# Substitutions in a nanobody designed against a LexA family regulator

The target was a LexA family transcriptional regulator from *Escherichia coli*.

Target sequence: MTTLTQCQQQVLDMLISYQKERGFPPTNQEVATMLGYRSVNAAVEHLRALEKKGVITIKRGVARGITLHTAVPDDDRDGAGLTRSLM

Starting nanobody, numbered sequentially along the chain: QVQLQESGGGLVQAGGSLRLSCAVSGSGLVIQDMDWYRQAPGKQRELVASLPFVRDAKYADSVKGRFTITRDNAKNTVYLQMNSLKPEDTAVYYCHAALISLRGPYRRYHYWGQGTQVTVSS

Here is the predicted structure of the unmutated complex.
């Protein structure tokens, strides 16, 4: 029962795109920048909402500690990247 | 290279409808804002509709209830549905995007399309 709001899905898709292109997850500050926030706190709120929904895990005290999860039954490769169009 | 390409303009009678499209080409992009502007002859370019990444479309008062902006993130395309067109809607319509490239310097960039003509006859 993992239903994301449109906003939550957009943030998740952005995390997937970042990891696909860079090979590692973004820092909290990088997420803030991509979402257009000046404050890391607003970005962290989005990330915690995704973690509460079970689509990511966030390690505390670790730079780039975001782990993406996939719930789809179709094949996915190791790591968190999906082949999605850029937004 | 990032390119914006508008389409869907043309000549239409008053009361008619048009749907403009703007496709953003390029790889490794996070597109934050997508907007439509217009410029009538002899006037300054004005914002018509704005669709930020975190949603709530905003519209110029002159088009509220008649125009609708939407985006398709899978295609990196923004649309402007224009209904109940009036002669005063005649203008060149420009697409604008604000974005971050994941493959270049970590900065916010602004791009404009070349424009598409909309002409509304009475």
């Amino acid at each position: 029962m993992t239903t994301l709001t449109q906003c939550q899905q957009q943030v998740l898709d952005m995390l997937i795109s970042y990891q696909k292109e860079r090979g590692f997850p973004p820092t909290n500050q990088e997420v803030a920048t991509m979402l257009g926030y000046r404050s890391v706190n607003a970005a962290v709120e989005h990330l915690r909402a995704l973690e509460k929904k079970g689509v990511i895990t966030i390690k505390r005290g670790v730079a780039r500690g975001i782990t993406l999860h996939t719930a789809v039954p179709d094949d996915d490769r190791d790591g968190a990247g999906l082949t999605r169009s850029l937004m | 290279q990032v390119q914006l390409q508008e389409s869907g303009g043309g000549l239409v009678q008053a009361g008619g409808s048009l749907r403009l499209s703007c496709a953003v080409s390029g790889s490794g992009l996070v597109i934050q804002d997508m907007d439509w502007y217009r410029q009538a002859p002899g006037k300054q370019r004005e914002l018509v509709a704005s669709l930020p990444f975190v949603r709530d479309a905003k519209y110029a008062d002159s088009v509220k209830g008649r125009f609708t902006i939407t985006r398709d993130n899978a295609k990196n395309t923004v649309y402007l549905q224009m209904n109940s067109l009036k002669p005063e809607d005649t203008a060149v319509y420009y697409c604008h995007a604000a974005l971050i490239s994941l493959r270049g310097p970590y900065r916010r960039y602004h791009y404009w399309g070349q424009g598409t003509q909309v002409t509304v006859s009475s």

All structures and binding outcomes described here were computed, and none was measured.

## 1. I31V+I100F

The substitutions I31V+I100F, in CDR1 and CDR3, increased predicted affinity, and this design became the incumbent. The starting nanobody could not be placed reliably on the target, but Phe100 now lay against target Thr33 and Met34, while Val31 made no consistent contact. Aromatic rings pair well with methionine, making Phe100 the likelier contributor, although the two changes were not separated.

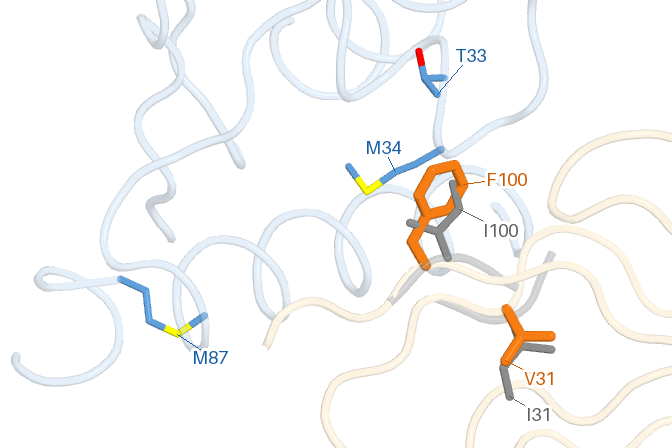
I100F and I31V with target Thr33, Met34 and Met87, showing old side chains in gray, new ones in orange and target residues in blue. Here and below, any dashes link polar atoms that lie close in one sampled model; the text follows the consensus of the predictions, so the two can differ.

## 2. G28S+V54A+R108K

With one substitution in each CDR, G28S+V54A+R108K scored below the incumbent. Gly28 had grazed target Glu21, Val54 had nestled among target Cys7, Leu35, Tyr37 and His46, and Arg108 had lacked a regular partner. The new design had no dependable binding geometry, and the loss could not be assigned to one substitution.

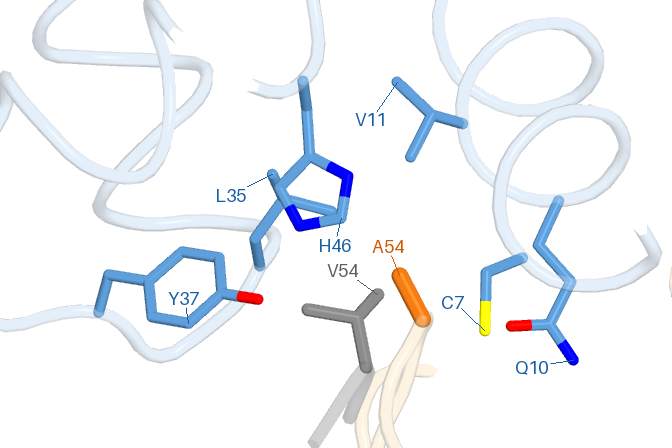
V54A with target Cys7, Leu35, Tyr37 and His46.

## 3. G28S

On its own, G28S in CDR1 was predicted to be damaging. Glycine had made only a glancing contact with target Glu21, yet serine left the whole nanobody's placement uncertain. Glycine permits backbone conformations that other residues adopt poorly, so the loop may have needed that freedom. This substitution could have accounted for the previous result.

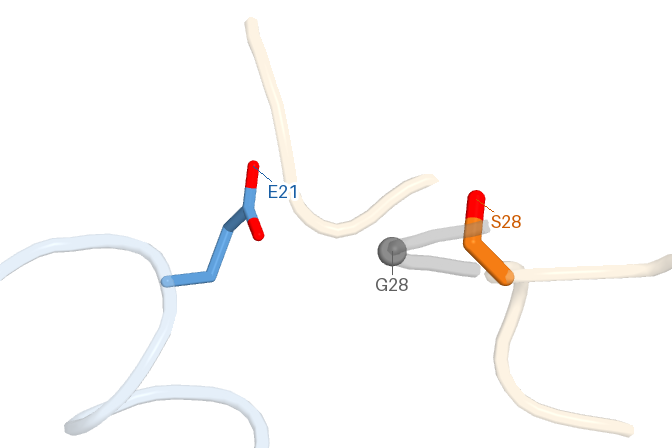
G28S beside target Glu21.

## 4. V54L+R55F+R103Y

Predicted affinity decreased with V54L+R55F+R103Y, spanning CDR2 and CDR3. In the incumbent, Arg55 hydrogen-bonded to the backbone of target Gly36, and Arg103 formed a salt bridge with target Glu21. The aromatic replacements removed both positive charges, while leucine added bulk where Val54 already met the target. Any of these changes might explain why no reliable complex emerged.

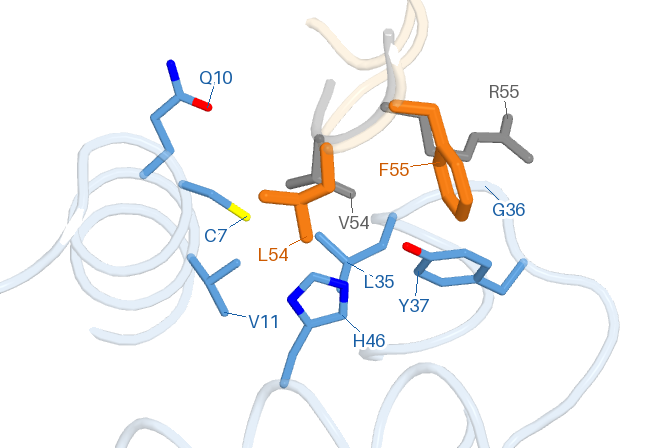
V54L and R55F laid onto the earlier design's pose, with target Cys7, Leu35, Gly36, Tyr37 and His46.

## 5. V54I+F100V+R103T

The combination V54I+F100V+R103T was expected to hurt binding. It enlarged the CDR2 side chain facing target Cys7 and Tyr37, removed the CDR3 ring beside target Met34, and gave up the charge paired with target Glu21. With separate parts of the interface altered together and the resulting orientation uncertain, their individual costs could not be resolved.

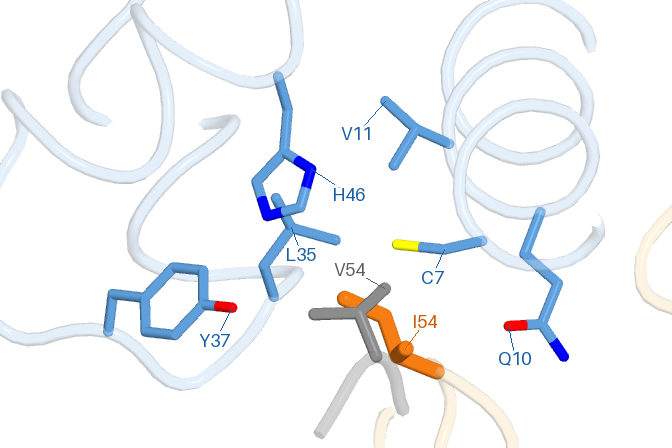
V54I with target Cys7, Leu35, Tyr37 and His46.

## 6. G28H+F53L+R55N

The design carrying G28H+F53L+R55N, in CDR1 and CDR2, scored below the incumbent. Phe53 had rested against target Gln10 and Leu35, and Arg55 had reached the backbone of target Gly36, but the variant settled into no convincing arrangement. Leucine offers less flat surface and asparagine less reach, though losing Gly28 might again have been sufficient.

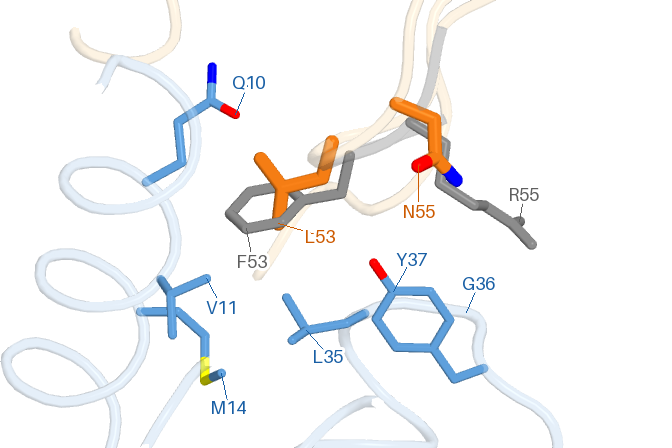
F53L and R55N with target Gln10, Leu35, Gly36 and Tyr37.

## 7. L29F

The CDR1 substitution L29F lowered predicted affinity. Leu29 had no persistent contact with the target, yet replacing it made the modelled complex unreliable. No direct contact explained this; the larger ring may have disturbed the way CDR1 folded against the nanobody.

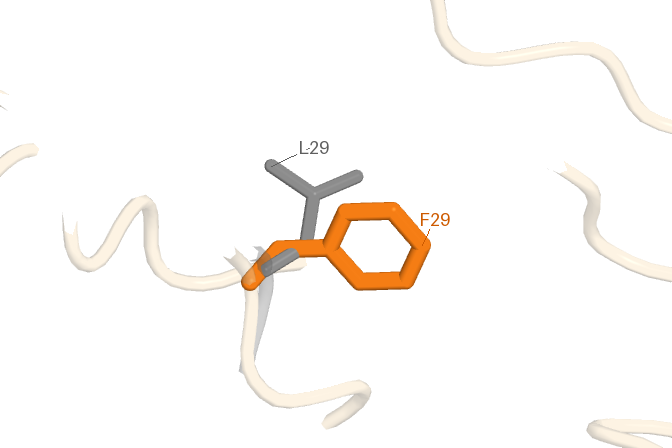
L29F, with no target residue near enough to draw.

## 8. F100M+Y106F

Within CDR3, F100M+Y106F was predicted to be damaging. Tyr106 had lain against target Glu30 and Met34 and hydrogen-bonded to the Glu30 backbone. Phenylalanine lacks tyrosine's hydroxyl, and methionine at binder position 100 exchanged a rigid ring for a flexible chain. Either could have loosened the hold on this target helix, but the variant's placement was too uncertain to tell.

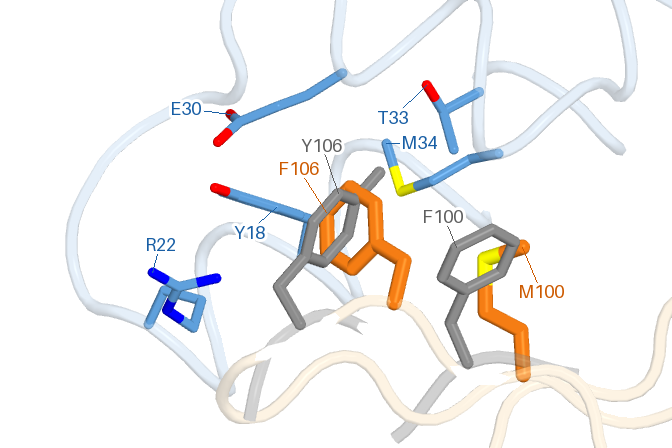
Y106F and F100M with target Glu30, Thr33 and Met34.

## 9. V54A+G104N+R108K

The design carrying V54A+G104N+R108K, in CDR2 and CDR3, scored above the incumbent and replaced it. Ala54 only brushed target Cys7 and Tyr37, giving up valine's broader packing. Asn104 lost glycine's faint contact with target Arg22, and Lys108, like the arginine before it, had no consistent partner.

The gains lay elsewhere: binder Gln32 met target Leu35, and binder Phe53 reached target Val11. Binder Tyr106 left target Met34 and moved its hydrogen bond from the backbone of Glu30 to the side chain. A smaller residue 54 may have let its neighbours settle closer, although no substitution was isolated. The result also supported G28S as the liability in design 2, which shared V54A+R108K.

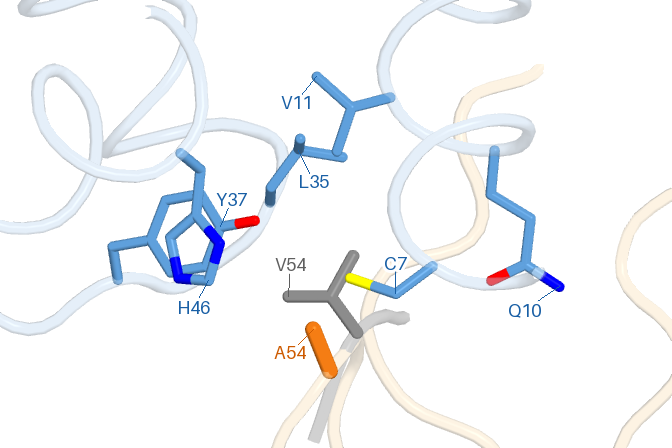
V54A with target Cys7, Val11, Leu35 and Tyr37.

## 10. L29F+F53M

Adding L29F+F53M to the new incumbent decreased predicted affinity. In CDR2, Phe53 had spanned target Gln10, Val11, Leu35 and Tyr37, whereas Met53 retained only Leu35. Binder residue 29 stayed off the interface, and framework Asn73 lost contact with target Gln10. New hydrogen bonds, from the Ala54 backbone to target Gln10 and from Arg55 to the target Leu35 backbone, apparently did not compensate.

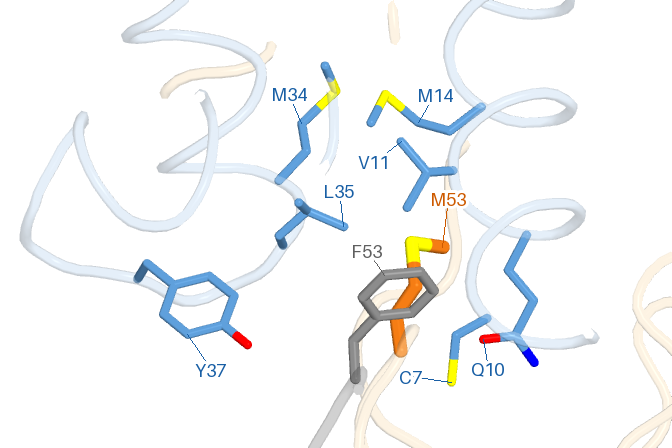
F53M with target Gln10, Val11, Leu35 and Tyr37.

## 11. Q32N

Shortening a CDR1 side chain through Q32N was expected to hurt. Gln32 had hydrogen-bonded to the backbones of target Thr33 and Met34 while lying against Leu35 and Gly36. Asn32 kept only the bond to Met34. Because both side chains end in an amide, the cost probably came from the shorter reach.

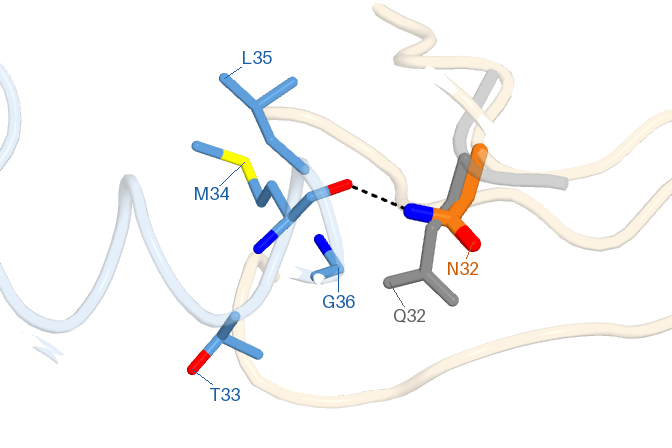
Q32N with target Thr33, Met34, Leu35 and Gly36.

## 12. L29F

Applied alone in this background, L29F scored below the incumbent. Neither side chain engaged the target consistently, but neighbouring binder Val30 lost its contact with target Met34, suggesting an indirect effect on CDR1. The decrease in design 10 therefore could not be attributed simply to F53M.

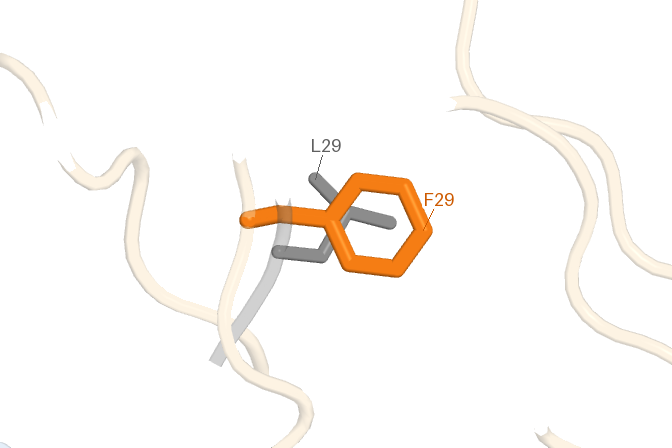
L29F, with no target residue within drawing range.

## 13. F100V+P105I

Predicted affinity fell sharply with F100V+P105I in CDR3. Phe100 had covered target Thr33 and Met34, and Pro105 had leaned on target Arg22; afterwards, the nanobody could not be positioned with confidence. Valine offers less surface and isoleucine lacks proline's backbone constraint, so both packing and loop shape may have suffered.

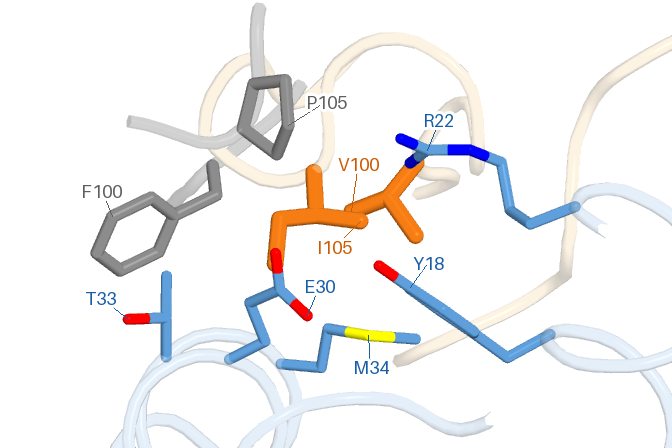
P105I and F100V with target Arg22, Thr33 and Met34.

## 14. A98I

Predicted affinity rose sharply with A98I, near the base of CDR3, and this design became the incumbent. Neither alanine nor isoleucine made a lasting target contact, but the nanobody shifted on the target. Phe53 gained target Met14, the Ala54 backbone hydrogen-bonded to target Gln10, and Arg55 bonded to the backbone of target Leu35.

In CDR1, Val30 left target Met34, and Gln32 lost its bonds to the target backbone. The larger, branched side chain may have filled space within the nanobody and supported the loops in an arrangement that favoured CDR2 contacts.

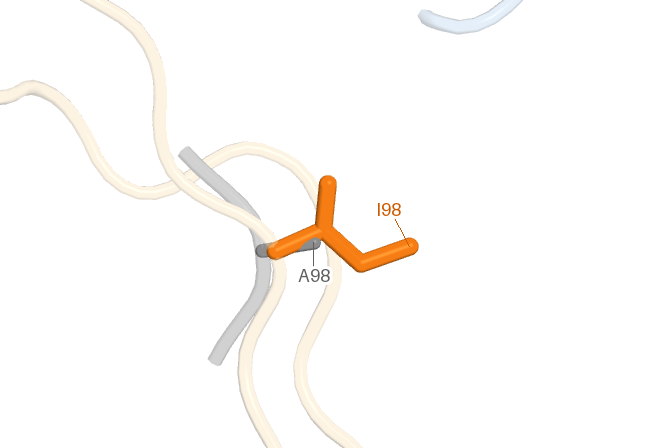
A98I, with no target residue close enough to show.

## 15. L29F

In the Ile98 background, L29F was predicted to be severely damaging. Residue 29 again had no regular target partner. Binder Gln32 recovered its bonds to the backbones of target Thr33 and Met34, and binder Phe53 gained target Val11. However, Lys108 lost a hydrogen bond that it made to target Thr33 in the incumbent. The ring may have partly reversed the favourable shift.

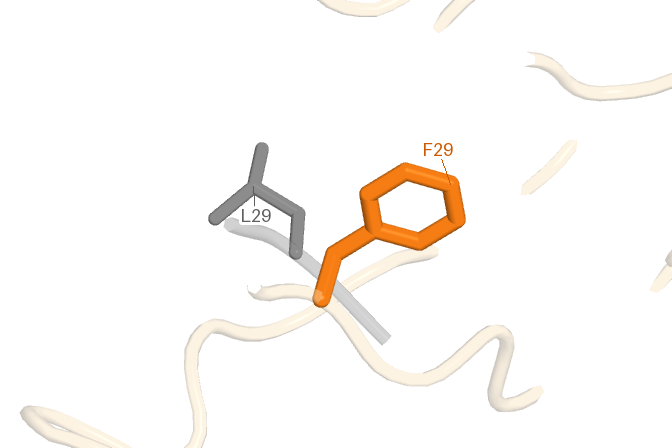
L29F, drawn without target residues because none lay close enough.

## 16. G28S+L29F+F53M

The combination G28S+L29F+F53M scored far below the incumbent. Neither CDR1 position held a target contact before or after. Phe53 had bridged target Gln10, Met14 and Leu35, whereas Met53 met only Leu35, and binder Lys108 again lost a bond to target Thr33. Since L29F alone had caused a large predicted decrease, any added cost of the other substitutions remained uncertain.

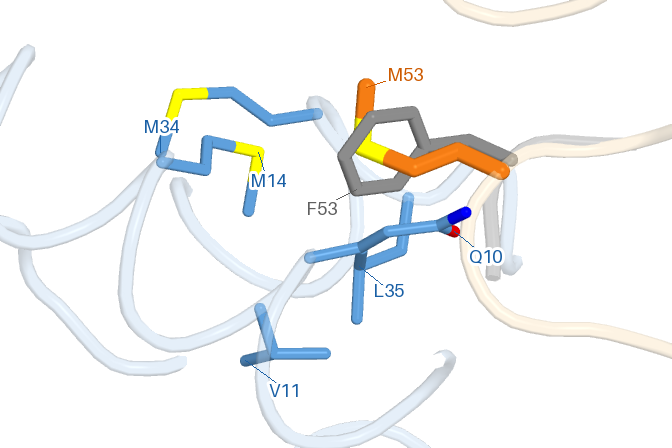
F53M with target Gln10, Met14 and Leu35.

## 17. F100V

The single CDR3 substitution F100V was expected to hurt greatly. Phenylalanine had pressed against target Met34, which valine scarcely reached. Binder Phe53 also lost target Met14, and Lys108 lost its hydrogen bonds to target Thr33, although Gln32 regained its bonds to the target backbone and framework Asn73 met target Gln10. The ring thus appeared to support both local packing and the wider binding orientation.

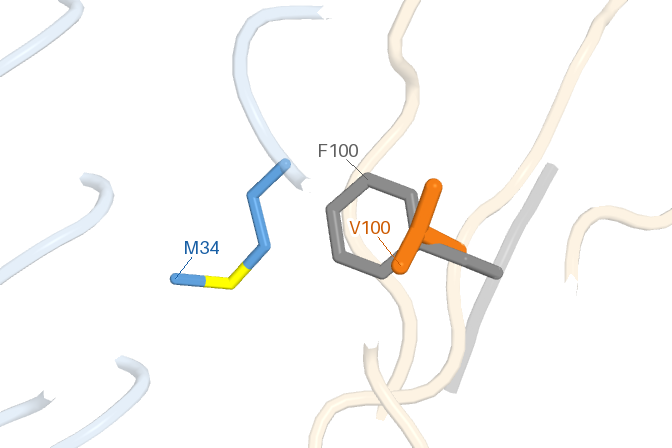
F100V beside target Met34.

## The best design and what the predictions favoured

Design 14 was the best overall and scored far above the starting nanobody. It carried I31V+V54A+A98I+I100F+G104N+R108K, and its interface was predicted with confidence.

Final sequence: QVQLQESGGGLVQAGGSLRLSCAVSGSGLVVQDMDWYRQAPGKQRELVASLPFARDAKYADSVKGRFTITRDNAKNTVYLQMNSLKPEDTAVYYCHAILFSLRNPYRKYHYWGQGTQVTVSS

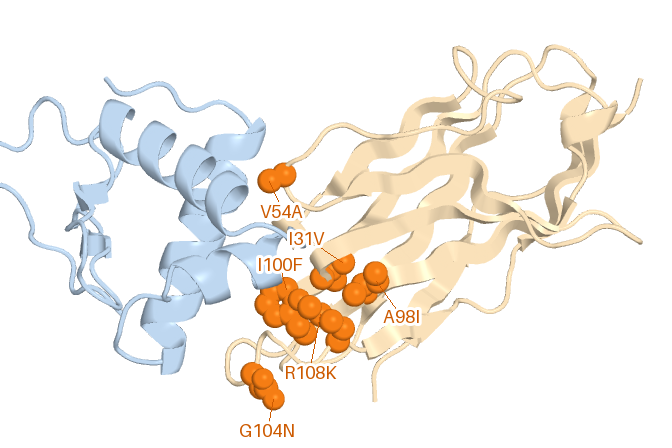
The whole final complex, with the target in pale blue, the binder in pale orange and side chains differing from the start as orange spheres.

The predictions favoured aromatic cover for the target's hydrophobic helix residues: binder Phe100 on Met34, and binder Phe53 across Met14, Leu35 and the nearby Gln10. The evidence was firmer for Phe100, since Phe53 was never changed alone. A small Ala54 beside target Cys7 was favoured in combination, while the bulkier Ile98 was predicted to be strongly advantageous without a direct target contact.

Long polar side chains surrounded this packing. Binder Arg55 bonded to the backbones of target Leu35 and Gly36, where binder Gln32 also rested; Arg103 paired with target Glu21, and Lys108 with target Thr33. CDR3 added Leu102 against target Ser17, Tyr18 and Glu21, Pro105 against target Met34, and Tyr106 along target Gln29, Glu30 and Thr33. Most of these roles were inferred from modelled contacts rather than single substitutions.

The predictions argued most directly against valine at binder position 100, asparagine at 32, serine at 28 and phenylalanine at 29, the last in every background tried. They favoured keeping the aromatic rings and the reach of the polar side chains, along with Gly28, Leu29 and Ile98, which probably shaped the loops presenting them.